Designing a minibinder against a Mesoplasma methyltransferase

A phenylalanine flanked by an isoleucine and a tyrosine on a short strand is the landmark of this site, which also takes in neighboring loops and helices. The target was methylated-DNA--[protein]-cysteine S-methyltransferase from Mesoplasma, possibly a single domain of it, and the binder was a 68-residue miniprotein. All structures and effects here were computed, by comparing predicted interfaces, and none was measured.

Target sequence: MLRTNKKKILYINNFETPLGEMISITDNNYLFFLKFRNQINEIPKFKKFEQGFQTTLKQATTKISLLVEKEIKEYFINPKKIFTIPIFYQGSEFQIQVWNQLLLIKSGMTLSYQELGLKIKKPNAQRAIGNCVGANHFTIIVPCHRVIRSNGQLGGYNGGIERKRWLLDYEKSKEDILQD

Starting binder: QKYYYMNVGAINKLSALAEKFGVDLSDLFADPQKELKKFSKEQKEEFKKELEKIEKEFDVKFDLDFSN

A model of the two together, with the target as the first chain:
Amino acid sequence: MLRTNKKKILYINNFETPLGEMISITDNNYLFFLKFRNQINEIPKFKKFEQGFQTTLKQATTKISLLVEKEIKEYFINPKKIFTIPIFYQGSEFQIQVWNQLLLIKSGMTLSYQELGLKIKKPNAQRAIGNCVGANHFTIIVPCHRVIRSNGQLGGYNGGIERKRWLLDYEKSKEDILQD
Amino acid sequence: QKYYYMNVGAINKLSALAEKFGVDLSDLFADPQKELKKFSKEQKEEFKKELEKIEKEFDVKFDLDFSN
Repeated sequence: MLRTNKKKILYINNFETPLGEMISITDNNYLFFLKFRNQINEIPKFKKFEQGFQTTLKQATTKISLLVEKEIKEYFINPKKIFTIPIFYQGSEFQIQVWNQLLLIKSGMTLSYQELGLKIKKPNAQRAIGNCVGANHFTIIVPCHRVIRSNGQLGGYNGGIERKRWLLDYEKSKEDILQD
Repeated sequence: QKYYYMNVGAINKLSALAEKFGVDLSDLFADPQKELKKFSKEQKEEFKKELEKIEKEFDVKFDLDFSN
């Protein structure tokens, strides 16, 4: 939007996964939001998302939402799936720095919140880092589930701790690499 | 508030490229000049050539100095 108060139209879509229904929000070029429906209870965050983009949500598929559905379903067949989805981040410089580091954690690997802080040269910002990890809009694709506590405990997950455990166990499955 | 476009496929390919050259991509993003100084002249040319292929494939431009 260059000169007017025109609202941007984004498209909401949903699809099923082994861990439940997921909701995507896209335009024709980018993914803006991907989360599990029933674990979020995200009505306040969803309204904040609409207000942040000054957007109207319409129920439709786009080439990006179809790509998201395809690639997420492929991930549930092979946990080493490499995503090719274009995403659009909106956040503070600090949030974007944290989210970019999340993208680099490979399937089957984890980082602690402490280690993540060290990688972005913010070793004393663990609480702020945890808040950024929790503010991730891109479930699975930006792998916030791969960040755990330094003592090995899982910590929180917006999709629920049972989903986090499932995803981590799934990604560590070595015996089924050809069948996943 | 900032806006940032990212292609996850491009990031994954760049990570694999960095690993081939013995560099962790997170370190490369944190300080590109420091990490690129570790490369020989021949390695810099090969890395740049492969980076340009990734950029063309995904229609992206990596700014290894992410201060932009």

Each candidate carried one mutation, made on the running best and judged against it. The starting binder, which the model could not place on the target with confidence, held that role at the outset.

1. V8→P was predicted to stabilize the complex greatly. With valine at this position, at the start of the binder's first helix, there had been no reliable docking arrangement. The proline settled against target F83 and L103, a hydrophobic pair contributed by a loop and a helix. Proline suits the first turn of a helix, where its missing amide hydrogen costs little, so it may have fixed the local backbone while offering a compact, nonpolar surface. This candidate became the running best.

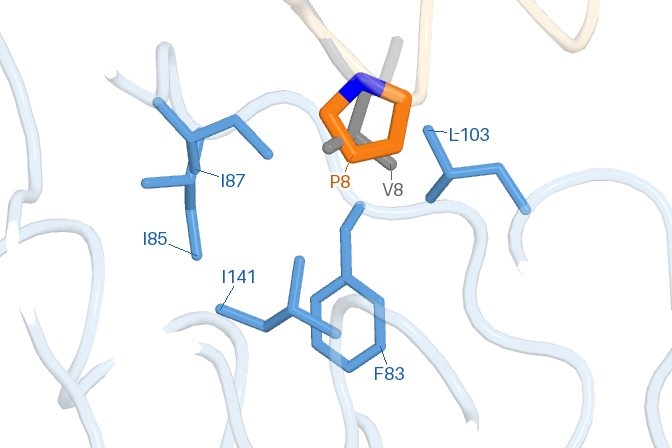
V8→P, with the old side chain in gray, the new one in orange, and target F83, I85, I87, L103 and I141 in blue. Throughout, dashed lines are the polar contacts of just the one model drawn; the discussion ignores those that don't recur across predictions.

2. P8→T was strongly disfavored by the calculation. Threonine still touched target F83 and formed hydrogen bonds with the backbone of F83, T84 and I85, but it gave up L103. Elsewhere, binder N7 lost its packing against target T84, and binder A30 came away from target K121. The new hydrogen bonds evidently did not make up for this, perhaps because the proline's shape and rigidity had been positioning the rest of the binder. Proline stayed.

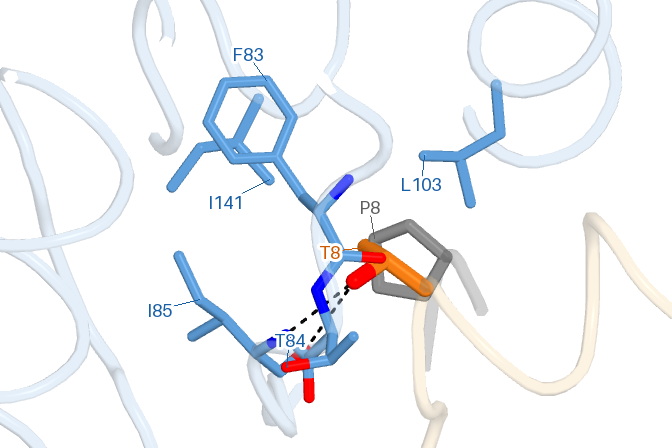
P8→T beside target F83, T84, I85, L103 and I141.

3. M6→F was predicted to weaken binding substantially. Methionine, on the binder's first strand, made a backbone hydrogen bond with target I87 and lay against I87 and Y89. Phenylalanine kept all of that and also reached I96 and N100 on the adjacent target helix, so lost contacts could not explain the result. One possibility is that a rigid ring fitted poorly between strand and helix, where a flexible chain could adapt. The mutation was dropped.

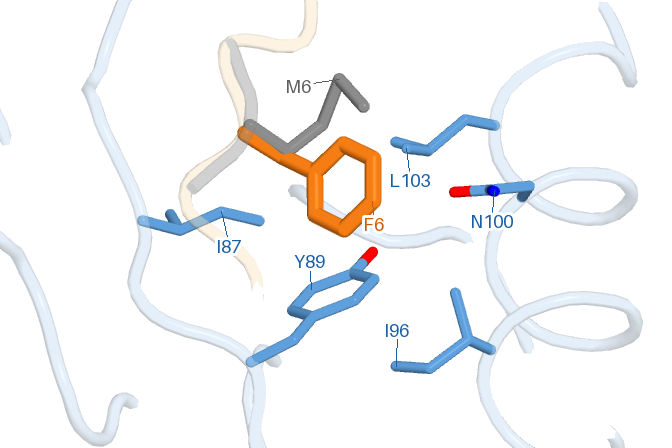
M6→F among target I87, Y89, I96, N100 and L103.

4. Y5→F left predicted binding essentially unchanged. Both rings, projecting from the binder's first strand, rested against target Y30 and F88, and the only addition was a contact between binder Y3 and target M1. Since the two side chains differ by just a hydroxyl, that group was probably contributing little on this aromatic surface. The running best kept its tyrosine.

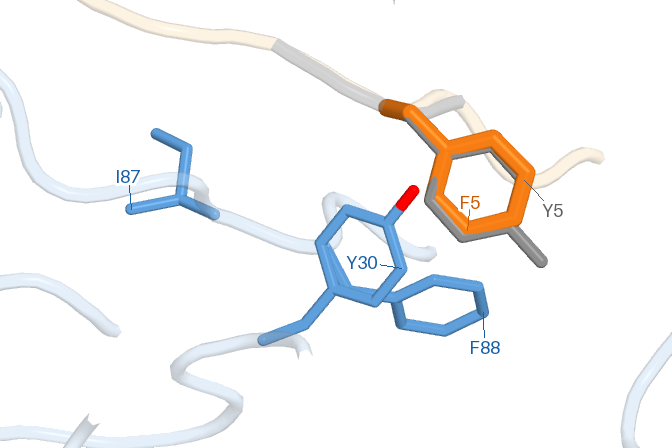
Y5→F next to target Y30, I87 and F88.

5. P8→W was predicted to destabilize the complex severely. Where proline had nestled against target F83 and L103, tryptophan left the model unable to settle on a binding mode, so there were no trustworthy new contacts to examine. The indole may have been too large, and it also lacked proline's backbone constraint. Valine, threonine and tryptophan had all fared much worse than proline, suggesting that neither hydrophobicity nor modest size was enough. P8 was retained.

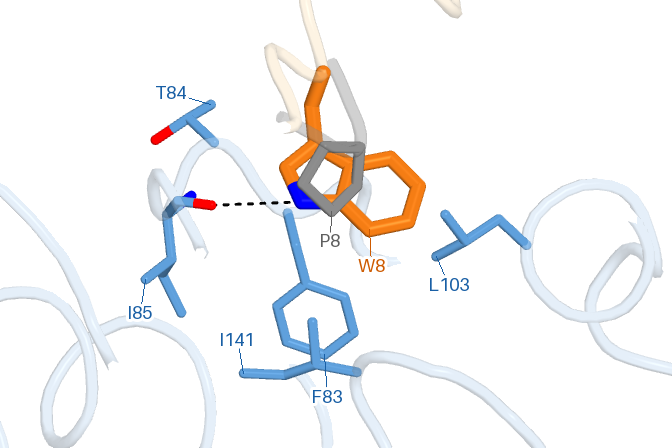
P8→W with target F83, T84, I85, L103 and I141.

6. L25→Y was predicted to impair binding. Leucine and tyrosine both met target L104 from the binder's second helix, but the surroundings shifted. Binder S15 gained contact with L104, binder S26 hydrogen-bonded to the backbone of target K119, and binder D27 formed a salt bridge with target K121, while binder A30 lost its contact with that lysine. The larger ring may have nudged the helix into a less favorable position despite the added polar interactions. Leucine remained in place.

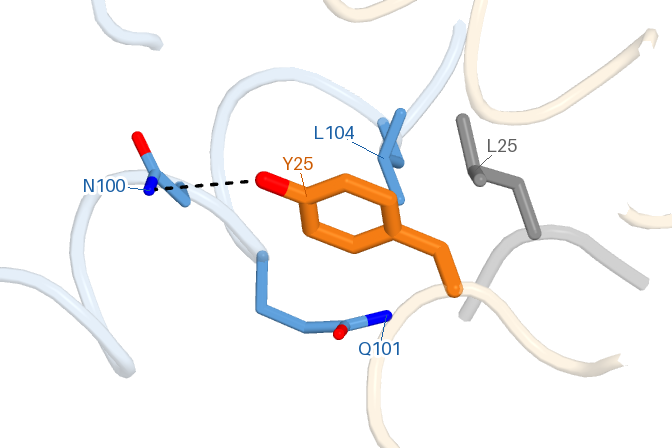
L25→Y near target N100, Q101 and L104.

7. M6→Q was neither favored nor disfavored by the calculation. Glutamine preserved the backbone hydrogen bond to target I87 and the packing against I87 and Y89, and it added a hydrogen bond to target N100. It resembles methionine in length and flexibility, so this position appeared to tolerate a polar tip on a slender chain. The extra hydrogen bond may simply have offset the cost of taking an amide out of water. The running best continued with methionine.

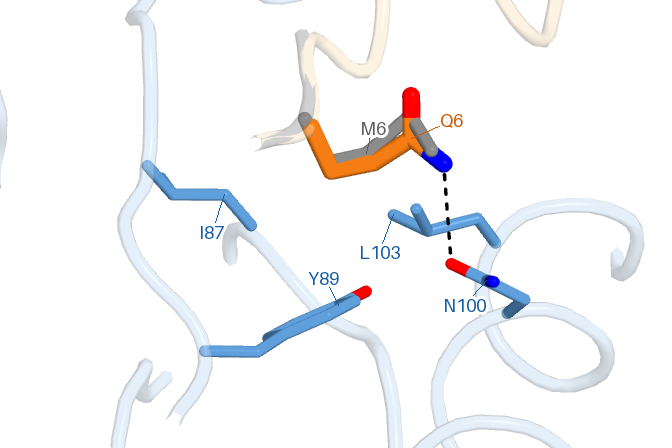
M6→Q alongside target I87, Y89, N100 and L103.

8. F29→L had no appreciable effect on the predicted stability of the complex. Phenylalanine on the binder's second helix had leaned on target L104, whereas the shorter leucine only grazed Q101 and L104. At a distant part of the interface, binder Y3 picked up a contact with target T4. Loosening the packing at position 29 cost little, which suggested that the aromatic ring was not a major anchor. The mutation was not carried forward.

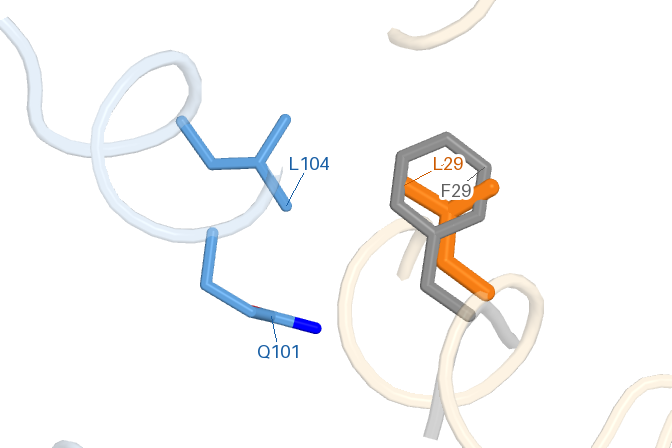
F29→L facing target Q101 and L104.

9. I11→T was predicted to leave binding about where it was. Isoleucine in the binder's first helix had sat against target L103, and the smaller, more polar threonine merely brushed L103 and L104. Its neighbors adjusted: binder M6 exchanged its contact with target Y89 for one with L103, and binder F29 reached target N100. That repacking may have compensated for the smaller side chain, leaving the leucine patch covered. I11 stayed in the running best.

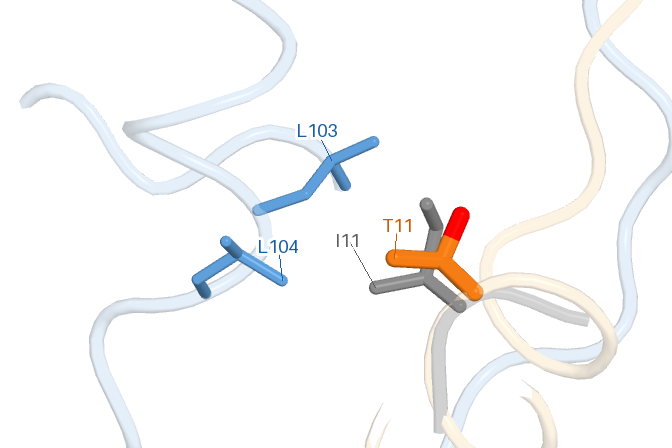
I11→T opposite target L103 and L104.

10. Y5→P was predicted to strengthen binding. Proline lay against the same target residues as tyrosine had, Y30 and F88, and binder Y3 gained a contact with target F53. Proline often disrupts strands, but here the backbone hydrogen bonds to the target came from the flanking positions 4 and 6, so its missing amide hydrogen was not needed for pairing. Its ring also stacks well on aromatic side chains. Given that phenylalanine had changed nothing, a more compact fit or a stiffer backbone seemed a plausible source of the gain. This candidate became the running best, with prolines at both 5 and 8.

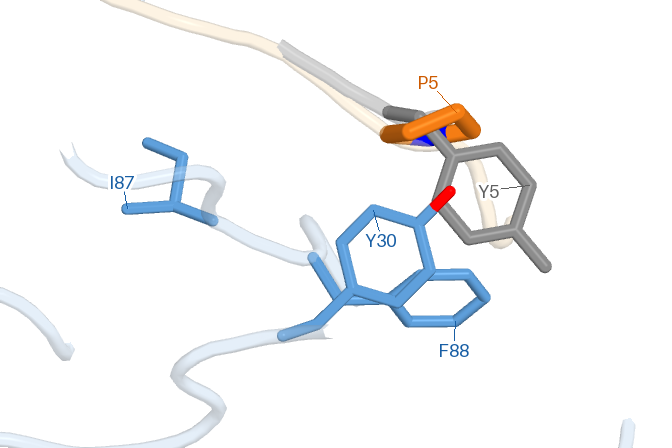
Y5→P beside target Y30, I87 and F88.

11. K2→R made little difference to predicted binding. Lysine, near the beginning of the binder's first strand, had made a backbone hydrogen bond with target G91 and a salt bridge with target E93. Arginine kept the backbone bond but lost the salt bridge, despite carrying the same charge. Exposed ion pairs compete with water and often contribute little, which may be why the loss went unpenalized. Lysine was kept.

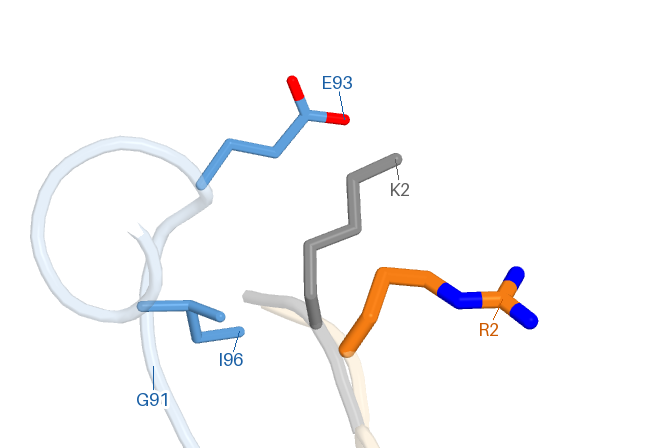
K2→R near target G91, E93 and I96.

12. Y4→W came out roughly neutral in the calculation. Tyrosine on the binder's first strand had paired through its backbone with target Y89, while its ring touched Y89 and I96. Tryptophan maintained the pairing and the side-chain contact with Y89 but no longer reached I96, and binder Y3 lost touch with target F53. A larger aromatic surface thus brought no predicted benefit, although the position accommodated it. The running best was unchanged.

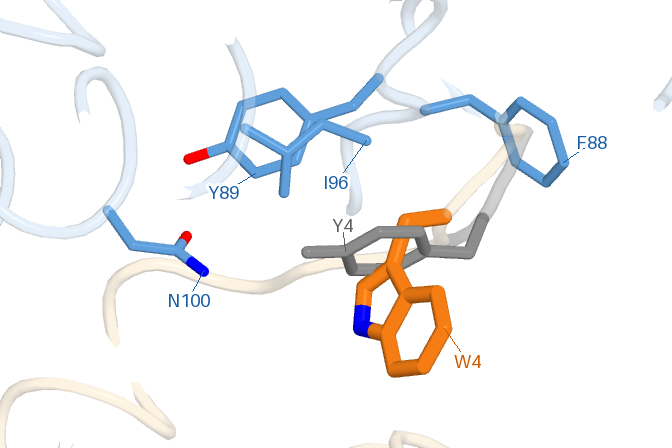
Y4→W with target F88, Y89, I96 and N100.

13. M6→H was predicted to impair binding sharply. Histidine retained methionine's backbone hydrogen bond with target I87 and its packing against I87 and Y89, and it added a hydrogen bond to target N100. Those were the same contacts as the tolerated glutamine had made, so they did not account for the difference. Shape offered a likelier explanation: both ring-bearing residues, phenylalanine and histidine, fared badly, while the flexible methionine and glutamine performed alike. M6 was retained.

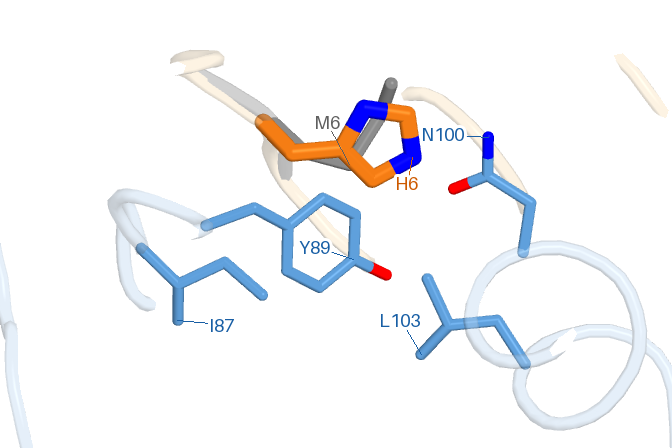
M6→H among target I87, Y89, N100 and L103.

14. Y4→I was predicted to stabilize the complex. Isoleucine kept the backbone hydrogen bond with target Y89 and the contact with I96, while giving up tyrosine's side-chain packing against Y89. With no new partner gained, the contacts alone did not explain the improvement. Beta-branched residues favor extended backbones, so isoleucine may have steadied the strand, or it may have fitted I96 more neatly than either aromatic residue could. It joined the two prolines in the new running best.

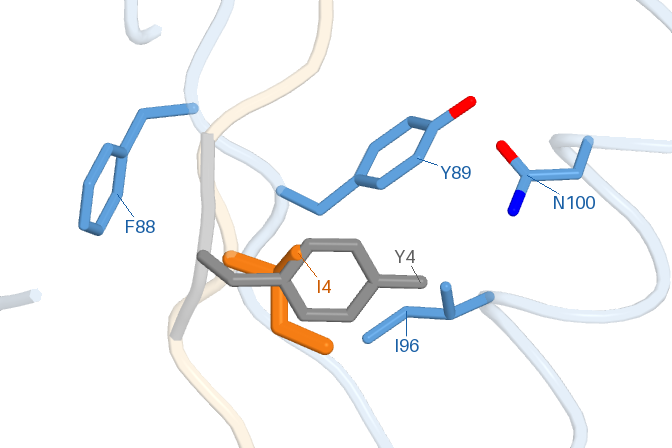
Y4→I next to target F88, Y89, I96 and N100.

15. G9→N was disfavored by the calculation. Glycine, just after P8 in the binder's first helix, made a backbone hydrogen bond with target F83. Asparagine preserved it and placed its side chain against target T84, but binder N7 lost its own contact with that threonine. The helix approached the target loop closely here, so an added side chain may have crowded a neighbor that was already well placed. Glycine stayed.

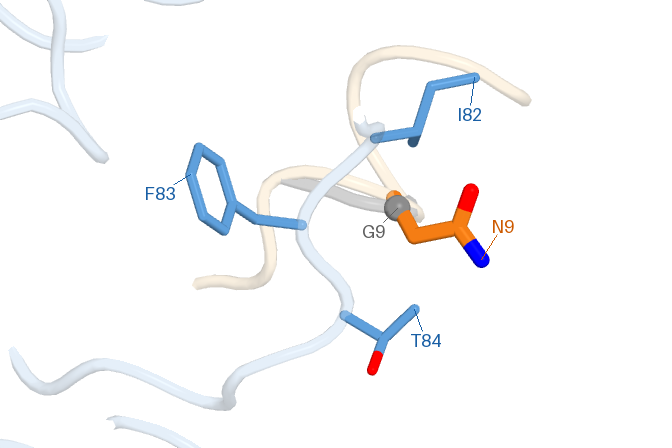
G9→N beside target I82, F83 and T84.

16. N12→H was predicted neither to strengthen nor to weaken binding noticeably. Both residues, further along the binder's first helix, lay against target I82. A salt bridge also appeared between binder D27 and target K121, without any overall gain. Position 12 seemed to accept either polar side chain, perhaps because it sat toward the rim of the interface. The mutation was not adopted.

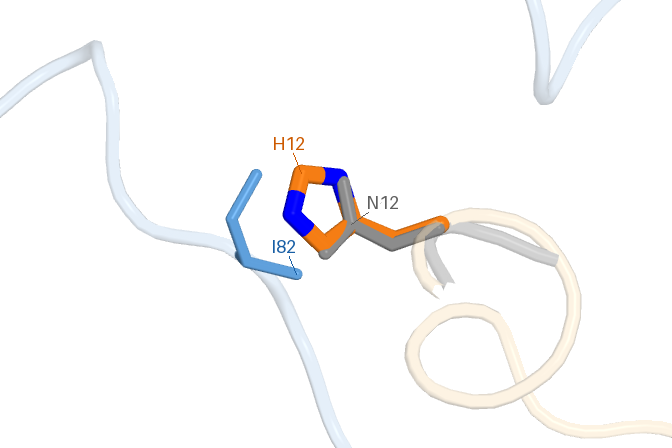
N12→H against target I82.

The best design overall was candidate 14, carrying Y4→I + Y5→P + V8→P. It was predicted to bind far better than the starting sequence, and its interface was modelled with confidence.

Final binder: QKYIPMNPGAINKLSALAEKFGVDLSDLFADPQKELKKFSKEQKEEFKKELEKIEKEFDVKFDLDFSN

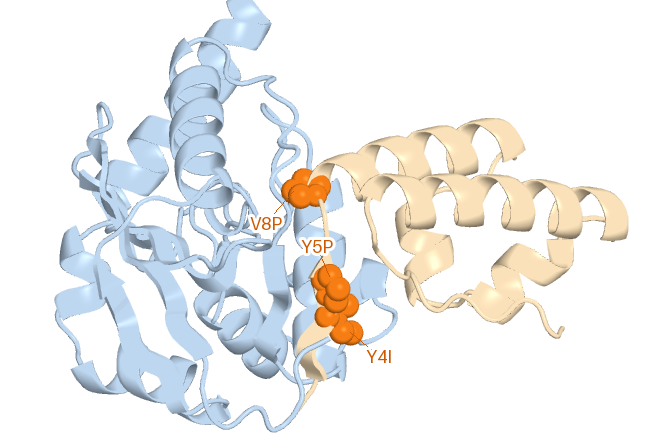
The whole final complex, with the target in pale blue, the binder in pale orange, and the side chains that differ from the start as orange spheres.

The predictions favored a binder that paired with the target's strand, with backbone hydrogen bonds from binder K2, I4 and M6 to target G91, Y89 and I87. Along that strand, they preferred isoleucine at position 4 against target I96, proline at 5 against target Y30 and F88, and a flexible methionine or glutamine at 6. The most decisive preference was for proline at 8, against target F83 and L103, followed in the helix by a glycine that hydrogen-bonded to the F83 backbone. Binder I11, L25 and F29 covered the target's L103 and L104 patch, where positions 11 and 29 tolerated smaller side chains.

The substitutions to avoid, according to the calculation, were rings at position 6, valine, threonine or tryptophan at 8, asparagine at 9 and tyrosine at 25. Candidates that added hydrogen bonds or salt bridges showed no predicted gain. On this target, the predictions favored compact nonpolar side chains on a backbone suited to the strand pairing and the start of the helix.